Antibody substitutions against a Cyanophyceae bacteriocin

The target is a bacteriocin from Cyanophyceae, or possibly one domain of it: MDKQKLLSSARSFGAEARANQRSSFMTKDDREDLIHTAGVAKWGDLPEELRDGLQAAWNEGFEAESKTYFS

The starting antibody Fv, numbered sequentially along each chain: VH: EVQLVESGPALVKPTQTLTLTCSFSGFSLSTAGVSLSWIRQPPGKALEWLALIGYSPNYQYITYSSSLKTRLTISKDTSKSQVVLTMTNMDPVDTATYYCARLSLFPGSSYYAFDLWGRGTLVTVSS VL: QPVLTQPPSASGTPGQRVTISCSGSSSKILIVRSSWYQQVPGTAPKLLIYGSNKRPSGVPDRFSGSKSATSASLAISGLQSEDEADYYCAAADVSPPLATVFGGGTKLTVL

Modelled complex:
Amino acid sequence: MDKQKLLSSARSFGAEARANQRSSFMTKDDREDLIHTAGVAKWGDLPEELRDGLQAAWNEGFEAESKTYFS
Amino acid sequence: EVQLVESGPALVKPTQTLTLTCSFSGFSLSTAGVSLSWIRQPPGKALEWLALIGYSPNYQYITYSSSLKTRLTISKDTSKSQVVLTMTNMDPVDTATYYCARLSLFPGSSYYAFDLWGRGTLVTVSS
Amino acid sequence: QPVLTQPPSASGTPGQRVTISCSGSSSKILIVRSSWYQQVPGTAPKLLIYGSNKRPSGVPDRFSGSKSATSASLAISGLQSEDEADYYCAAADVSPPLATVFGGGTKLTVL
Repeated sequence: MDKQKLLSSARSFGAEARANQRSSFMTKDDREDLIHTAGVAKWGDLPEELRDGLQAAWNEGFEAESKTYFS
Repeated sequence: EVQLVESGPALVKPTQTLTLTCSFSGFSLSTAGVSLSWIRQPPGKALEWLALIGYSPNYQYITYSSSLKTRLTISKDTSKSQVVLTMTNMDPVDTATYYCARLSLFPGSSYYAFDLWGRGTLVTVSS
Repeated sequence: QPVLTQPPSASGTPGQRVTISCSGSSSKILIVRSSWYQQVPGTAPKLLIYGSNKRPSGVPDRFSGSKSATSASLAISGLQSEDEADYYCAAADVSPPLATVFGGGTKLTVL
């Protein structure tokens, strides 16, 4: 499990969500793609600290993309 | 019937500004998850993404190719169901077929793809 | 400048399975959500695969996609003469502001 790759992916999903959707929440598809990359069967198989970090990274990507539209 | 139709000049001289219009029907750009892009293809070469204009009323959903950003402007005219691209300072290397394409969110998912393309319009830049 | 790399050509005989790869030059390219397009010469591109492995309505099930963290692949099984075309992958470059990147294209010849 490459934690830095997972965090980078979550950040990327957040940026994509902002660019293409109005949703401010990680989606089921976001989580499914992350567990696939992590090599686990379900979201709950990830350590809680990692799940929280992935949500935070997702939010960072969303906010970074948002700033490009309001400057 | 859902379609996209590109229109504009077939021939442009170097240094002139190109203006292309994409007329769309059978759907709305006011729908969340729907955007329009311009994509070009020089003869015998690869597709190149140029710009995207997104969901209304979020008109701040405009993005451009980083290498062409200073030459491109995309806008929409909702009263005419049209999206307009302008490209300044045209050069013979800009000779290409220019496509309008719809980027859509697939229902029940978070995945986007260009699910509808116009037939394209060839723009030749020559003296 | 991020790029998506595809082999410039591929070939197969009718009935065979052919795969076409797509790899990103940067971790900023969202390859796990790539899409694939078929372009018959002289026509506009047509969507084959979205979300790296999902098929829209109307696309034959002999077209399939797969992904890894750094690459995507299009597979065409039961190859037919009508499959002779150019194939492009695309993915988002998520460097702000988000942009789309197309691969260089693969010319598929059916022998």

All structures and binding effects here are predicted rather than measured, and they could be mistaken.

1. Is the binder improved by heavy-chain Y112N, which replaces a CDR-H3 tyrosine that rests against and hydrogen-bonds to target Asn20 and Gln21? It appears so in the prediction, and this mutant becomes the working design. Asn112 hydrogen-bonds to Asn20, and heavy-chain Leu105 now reaches target Arg22. A smaller side chain may let the loop settle more closely.

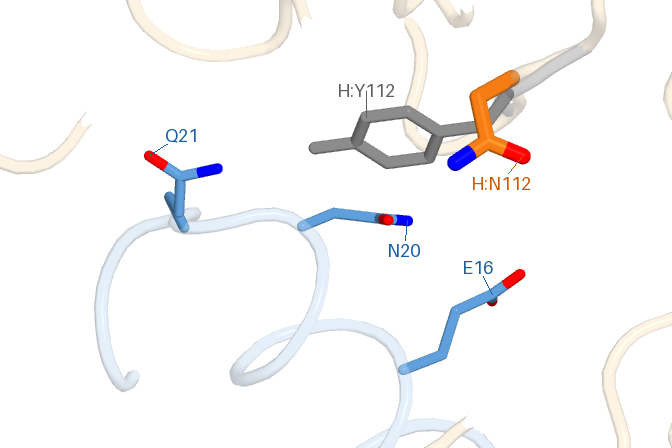
Heavy-chain Y112N, with the old side chain gray, the new one orange and target Glu16, Asn20 and Gln21 blue. The close-ups each come from a single predicted structure, whose polar contacts are dashed; some don't hold up in repeat predictions, and the text doesn't count them.

2. Do heavy-chain S56E and S110E with light-chain R33H and V94W leave affinity intact? Heavy-chain Ser56 contacts target Gln21, and Ser110 target Arg22, Thr27 and Asp29; light-chain Arg33 forms salt bridges with target Glu16, Asp30 and Asp33, and Val94 touches target Ser12. No, predicted affinity drops sharply, and no reliable bound structure emerges. Losing the salt bridges is a plausible cause, though any of these substitutions could contribute.

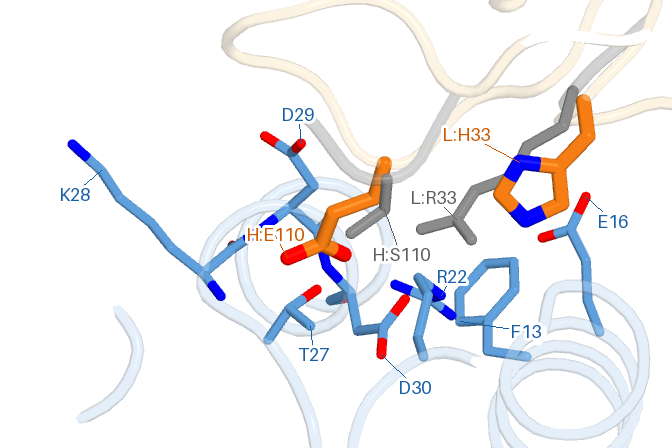
Light-chain R33H and heavy-chain S110E, overlaid on the earlier pose, near target Glu16, Arg22, Thr27 and Asp30.

3. How does heavy-chain Y111R change affinity, given that this CDR-H3 tyrosine lies against target Asp29 and Asp33 and hydrogen-bonds to the latter? It probably lowers it, according to the model. Arg111 forms salt bridges with both aspartates, so charge pairing apparently cannot replace the fit of the ring and its hydroxyl.

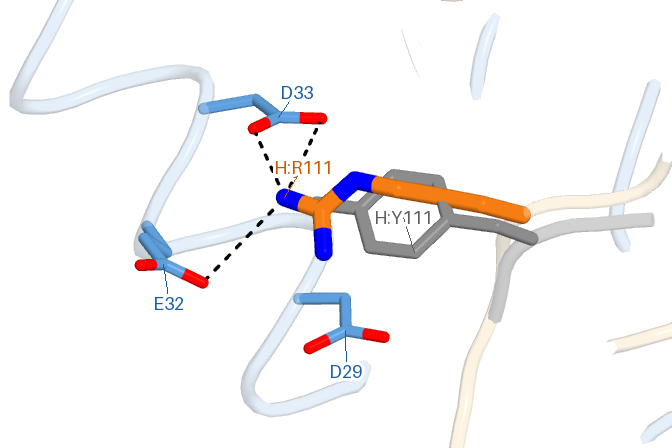
Heavy-chain Y111R beside target Asp29, Glu32 and Asp33.

4. How would heavy-chain Y55F, at a CDR-H2 residue whose backbone hydrogen-bonds to target Gln21, change engagement? It leaves predicted engagement about the same and is not kept. The backbone bond survives, and heavy-chain Ser56 gains a hydrogen bond to Gln21. The tyrosine hydroxyl seems dispensable.

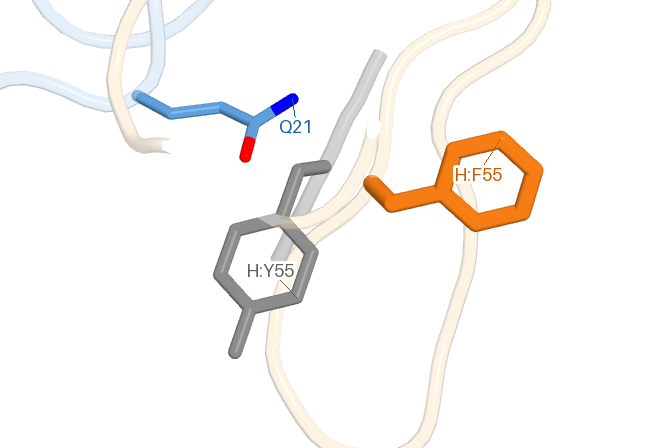
Heavy-chain Y55F beside target Gln21.

5. Does combining heavy-chain Y55R, S56N and L105I with light-chain R33F represent an improvement? The backbones of Tyr55 and Ser56 bond to target Gln21, Leu105 touches target Arg22, and Arg33 lies against target Phe13 while pairing with the nearby acids. No, a large regression is predicted, with no dependable placement on the target. Phenylalanine cannot form salt bridges, which may explain the loss, but its effect is not isolated.

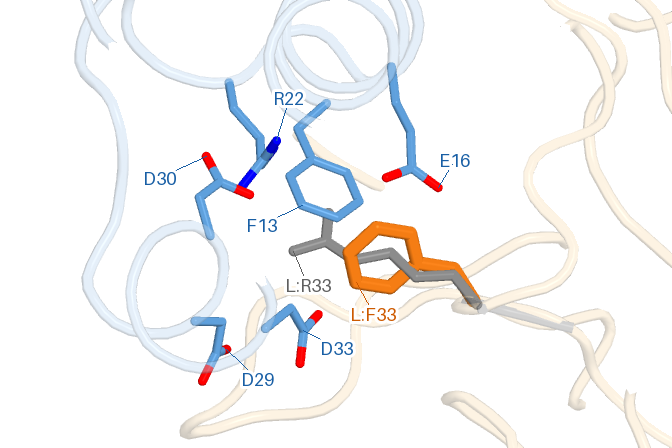
Light-chain R33F, overlaid on the earlier pose, near target Phe13, Glu16, Asp30 and Asp33.

6. Is heavy-chain S110E an upgrade over the working design, whose CDR-H3 serine hydrogen-bonds to target Arg22 and Thr27 and, through its backbone, Asp29? No, it is a predicted downgrade. Glu110 keeps the backbone bond and gains a salt bridge to Arg22, but the hydroxyl's bonds disappear. A short polar side chain probably fits this target loop better.

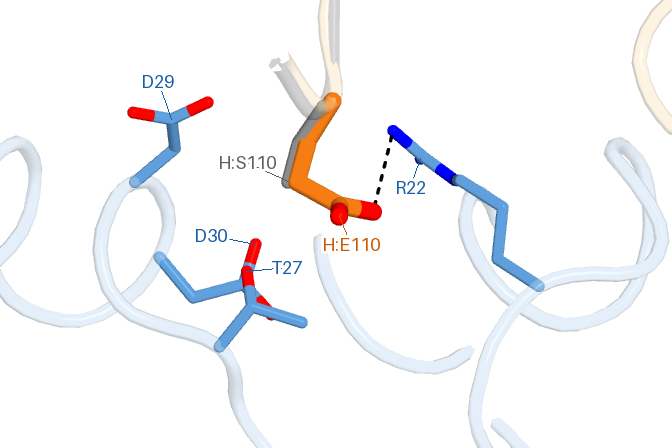
Heavy-chain S110E among target Arg22, Thr27, Asp29 and Asp30.

7. Is the binder improved by heavy-chain Y61H, where the CDR-H2 tyrosine touches target Ala19 and hydrogen-bonds to target Tyr69? The prediction suggests so, and His61 joins the working design. It stays against both residues, reaches target Gln21 and hydrogen-bonds to the Ala19 backbone. The compact ring may place a polar atom where that backbone can use it.

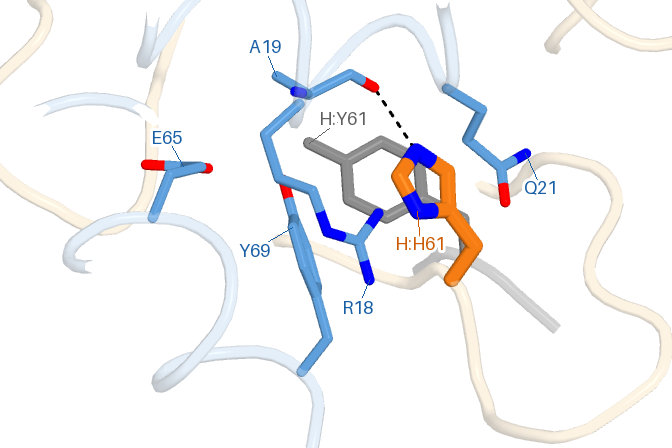
Heavy-chain Y61H near target Ala19, Gln21, Glu65 and Tyr69.

8. Does heavy-chain S110R, replacing the serine bonded to target Arg22 and Thr27, leave affinity intact? No, computed affinity falls steeply. Arg110 retains the backbone bond to target Asp29 but loses the hydroxyl's bonds and brings positive charge close to Arg22. Repulsion probably adds to the cost of a long side chain.

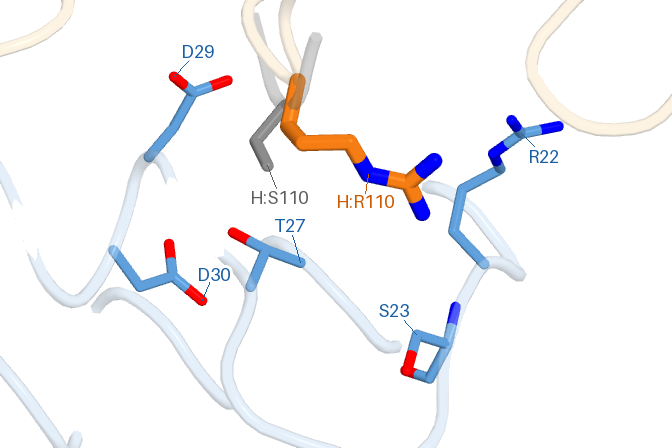
Heavy-chain S110R among target Arg22, Thr27 and Asp29.

9. How does heavy-chain S56Y change affinity, when this CDR-H2 serine now only grazes target Gln21? It is predicted to leave it essentially unchanged, so the working design stands. Tyr56 leans against target Arg18 and Gln21, but the added contact seems to contribute little by itself.

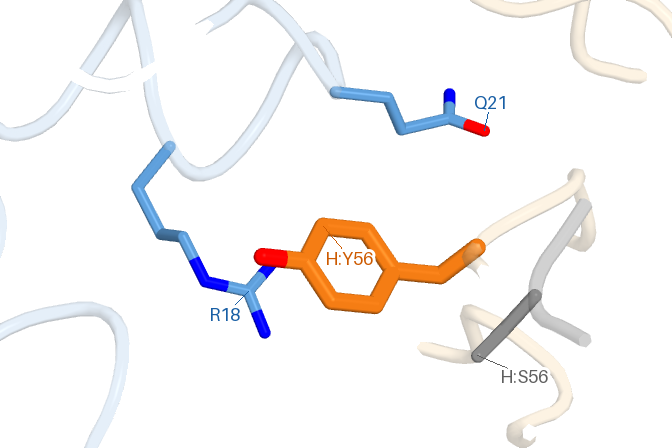
Heavy-chain S56Y beside target Arg18 and Gln21.

10. How would heavy-chain Y59F alter engagement, given that this CDR-H2 tyrosine hydrogen-bonds to target Arg18 and sits against target Tyr69 and Phe70? Modelled engagement stays about level, and the mutant is set aside. Phe59 keeps only the Phe70 contact, suggesting that the bond to Arg18 is worth little.

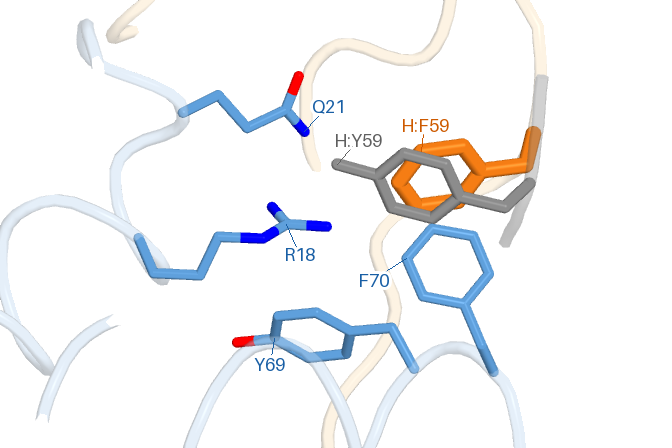
Heavy-chain Y59F near target Arg18, Tyr69 and Phe70.

11. Does the mutant combining heavy-chain S56Y and Y59F with light-chain V32I and V94A represent an improvement? Beforehand, Ser56 grazes target Gln21, Tyr59 bonds to target Arg18, Val32 in CDR-L1 touches target Phe13, and Val94 in CDR-L3 touches target Ser12. Yes, an improvement is predicted, and all four enter the working design. Tyr56 hydrogen-bonds to the backbone of target Ala19, and Phe59 rests against target Arg18, Gln21 and Tyr69. Ile32 spans target Phe13 and Asp33, while Ala94 hardly reaches Ser12. The heavy-chain substitutions are each neutral alone, so the gain may come from the light-chain pair or from the combination.

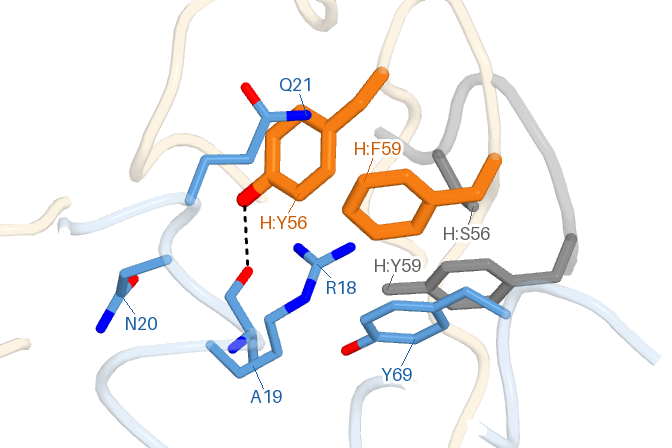
Heavy-chain Y59F and S56Y, with the old binder overlaid on the new pose, near target Arg18, Ala19, Gln21 and Tyr69.

12. Is heavy-chain N112V, which removes the amide bonded to target Asn20, an upgrade? No, it is a sideways move in predicted binding, and Asn112 stays. Valine sits against Asn20 without a hydrogen bond, suggesting that modest size matters more here than polarity.

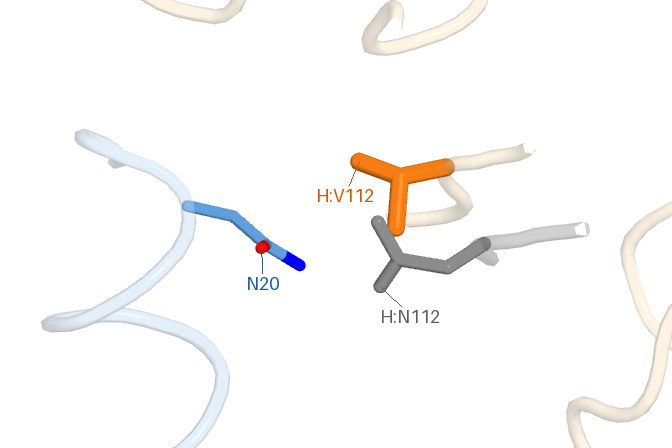
Heavy-chain N112V beside target Asn20.

13. Is the binder improved by light-chain L30N, at a CDR-L1 leucine lying against target Ser12 and Phe13? It appears not; predicted binding hardly changes, and leucine remains. Asn30 hydrogen-bonds to Ser12, while light-chain Ile32 loses touch with Phe13. The new bond may offset the lost hydrophobic contact.

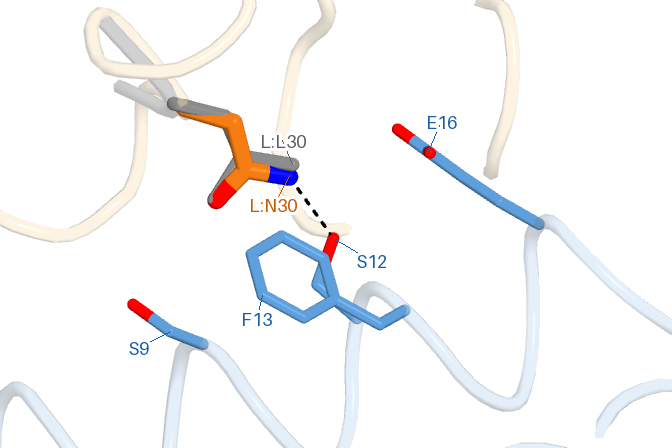
Light-chain L30N near target Ser9, Ser12, Phe13 and Glu16.

14. Do heavy-chain S109E and Y111F with light-chain I32T and A94G leave affinity intact? The Ser109 backbone bonds to target Arg22, Tyr111 bonds to target Asp33, Ile32 touches target Phe13 and Asp33, and Ala94 skims target Ser12. No, predicted affinity drops greatly. Glu109 loses the Arg22 bond, Phe111 loses Asp33, and Thr32 trades its packing for a hydrogen bond to Asp33, while Gly94 makes only faint contact. These losses may add up, and none can be singled out.

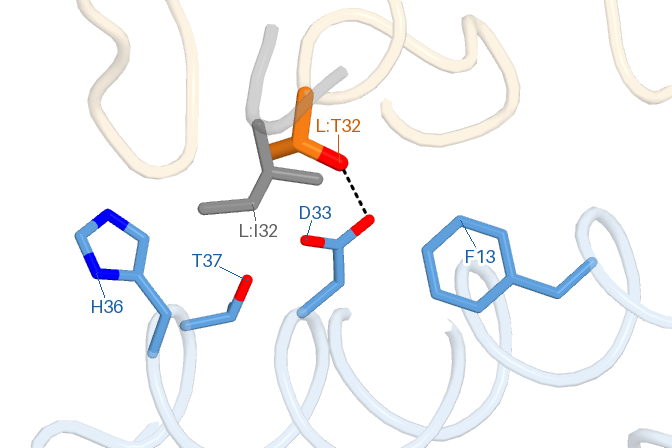
Light-chain I32T near target Phe13, Asp33, His36 and Thr37.

15. How does light-chain R33M change affinity, replacing the CDR-L1 arginine that rests on target Phe13 and pairs with target Glu16, Asp30 and Asp33? It is expected to lower it drastically, and the model finds no trustworthy bound arrangement. Methionine is long and flexible but uncharged, so this lone substitution points to the arginine's charged tip as an anchor.

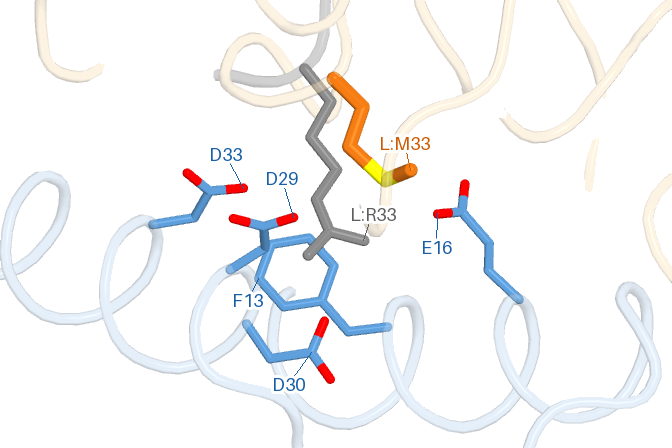
Light-chain R33M, overlaid on the earlier pose, near target Phe13, Glu16, Asp30 and Asp33.

16. How would heavy-chain Y56K and S110H with light-chain I32Y and R33H change engagement? Tyr56 contacts target Ala19 and Gln21, Ser110 bonds to target Arg22 and Thr27, Ile32 touches target Phe13, and Arg33 holds the target's acidic cluster. They weaken predicted engagement severely, leaving no credible complex to inspect. Losing Arg33 may be enough, though the other substitutions could also hurt.

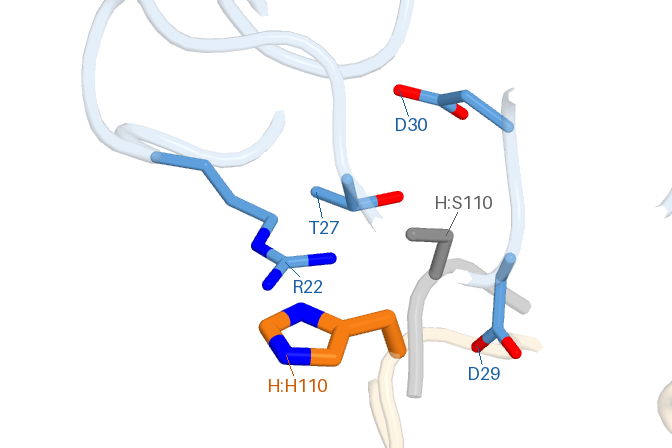
Heavy-chain S110H, overlaid on the earlier pose, near target Arg22, Thr27, Asp29 and Asp30.

The best design overall is mutant 11, which carries heavy-chain S56Y, Y59F, Y61H and Y112N with light-chain V32I and V94A, and is predicted to bind far better than the starting antibody.

Its sequence: VH: EVQLVESGPALVKPTQTLTLTCSFSGFSLSTAGVSLSWIRQPPGKALEWLALIGYYPNFQHITYSSSLKTRLTISKDTSKSQVVLTMTNMDPVDTATYYCARLSLFPGSSYNAFDLWGRGTLVTVSS VL: QPVLTQPPSASGTPGQRVTISCSGSSSKILIIRSSWYQQVPGTAPKLLIYGSNKRPSGVPDRFSGSKSATSASLAISGLQSEDEADYYCAAADASPPLATVFGGGTKLTVL

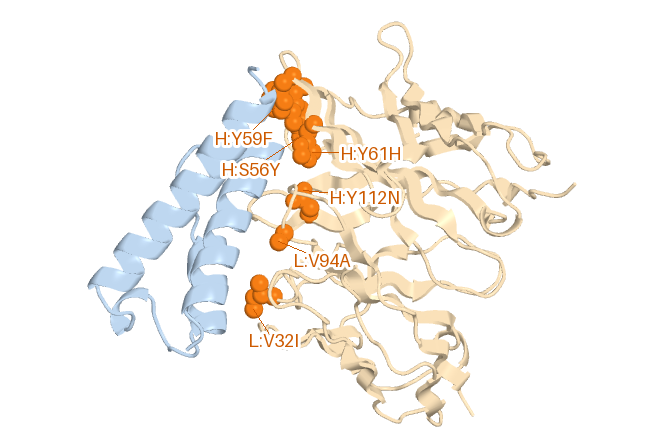
The whole final complex, with the target pale blue, the binder pale orange and side chains that differ from the start as orange spheres.

Against this target, the predictions favor arginine at light-chain position 33, facing target Glu16, Asp30 and Asp33; every mutant lacking it fares far worse. In the heavy chain they favor a small hydrogen-bonding serine at 110, beside target Arg22 and Thr27, and tyrosine at 111, against target Asp29 and Asp33. They also prefer a compact residue at heavy-chain 112, either asparagine or valine, and histidine at heavy-chain 61, near target Ala19 and Tyr69.

Heavy-chain Tyr56 and Phe59 with light-chain Ile32 and Ala94 are favored as a set, while heavy-chain 55 tolerates phenylalanine and light-chain 30 tolerates asparagine. The predictions argue against removing the light-chain arginine and against long charged side chains at heavy-chain 110 or 111, even when these form new salt bridges.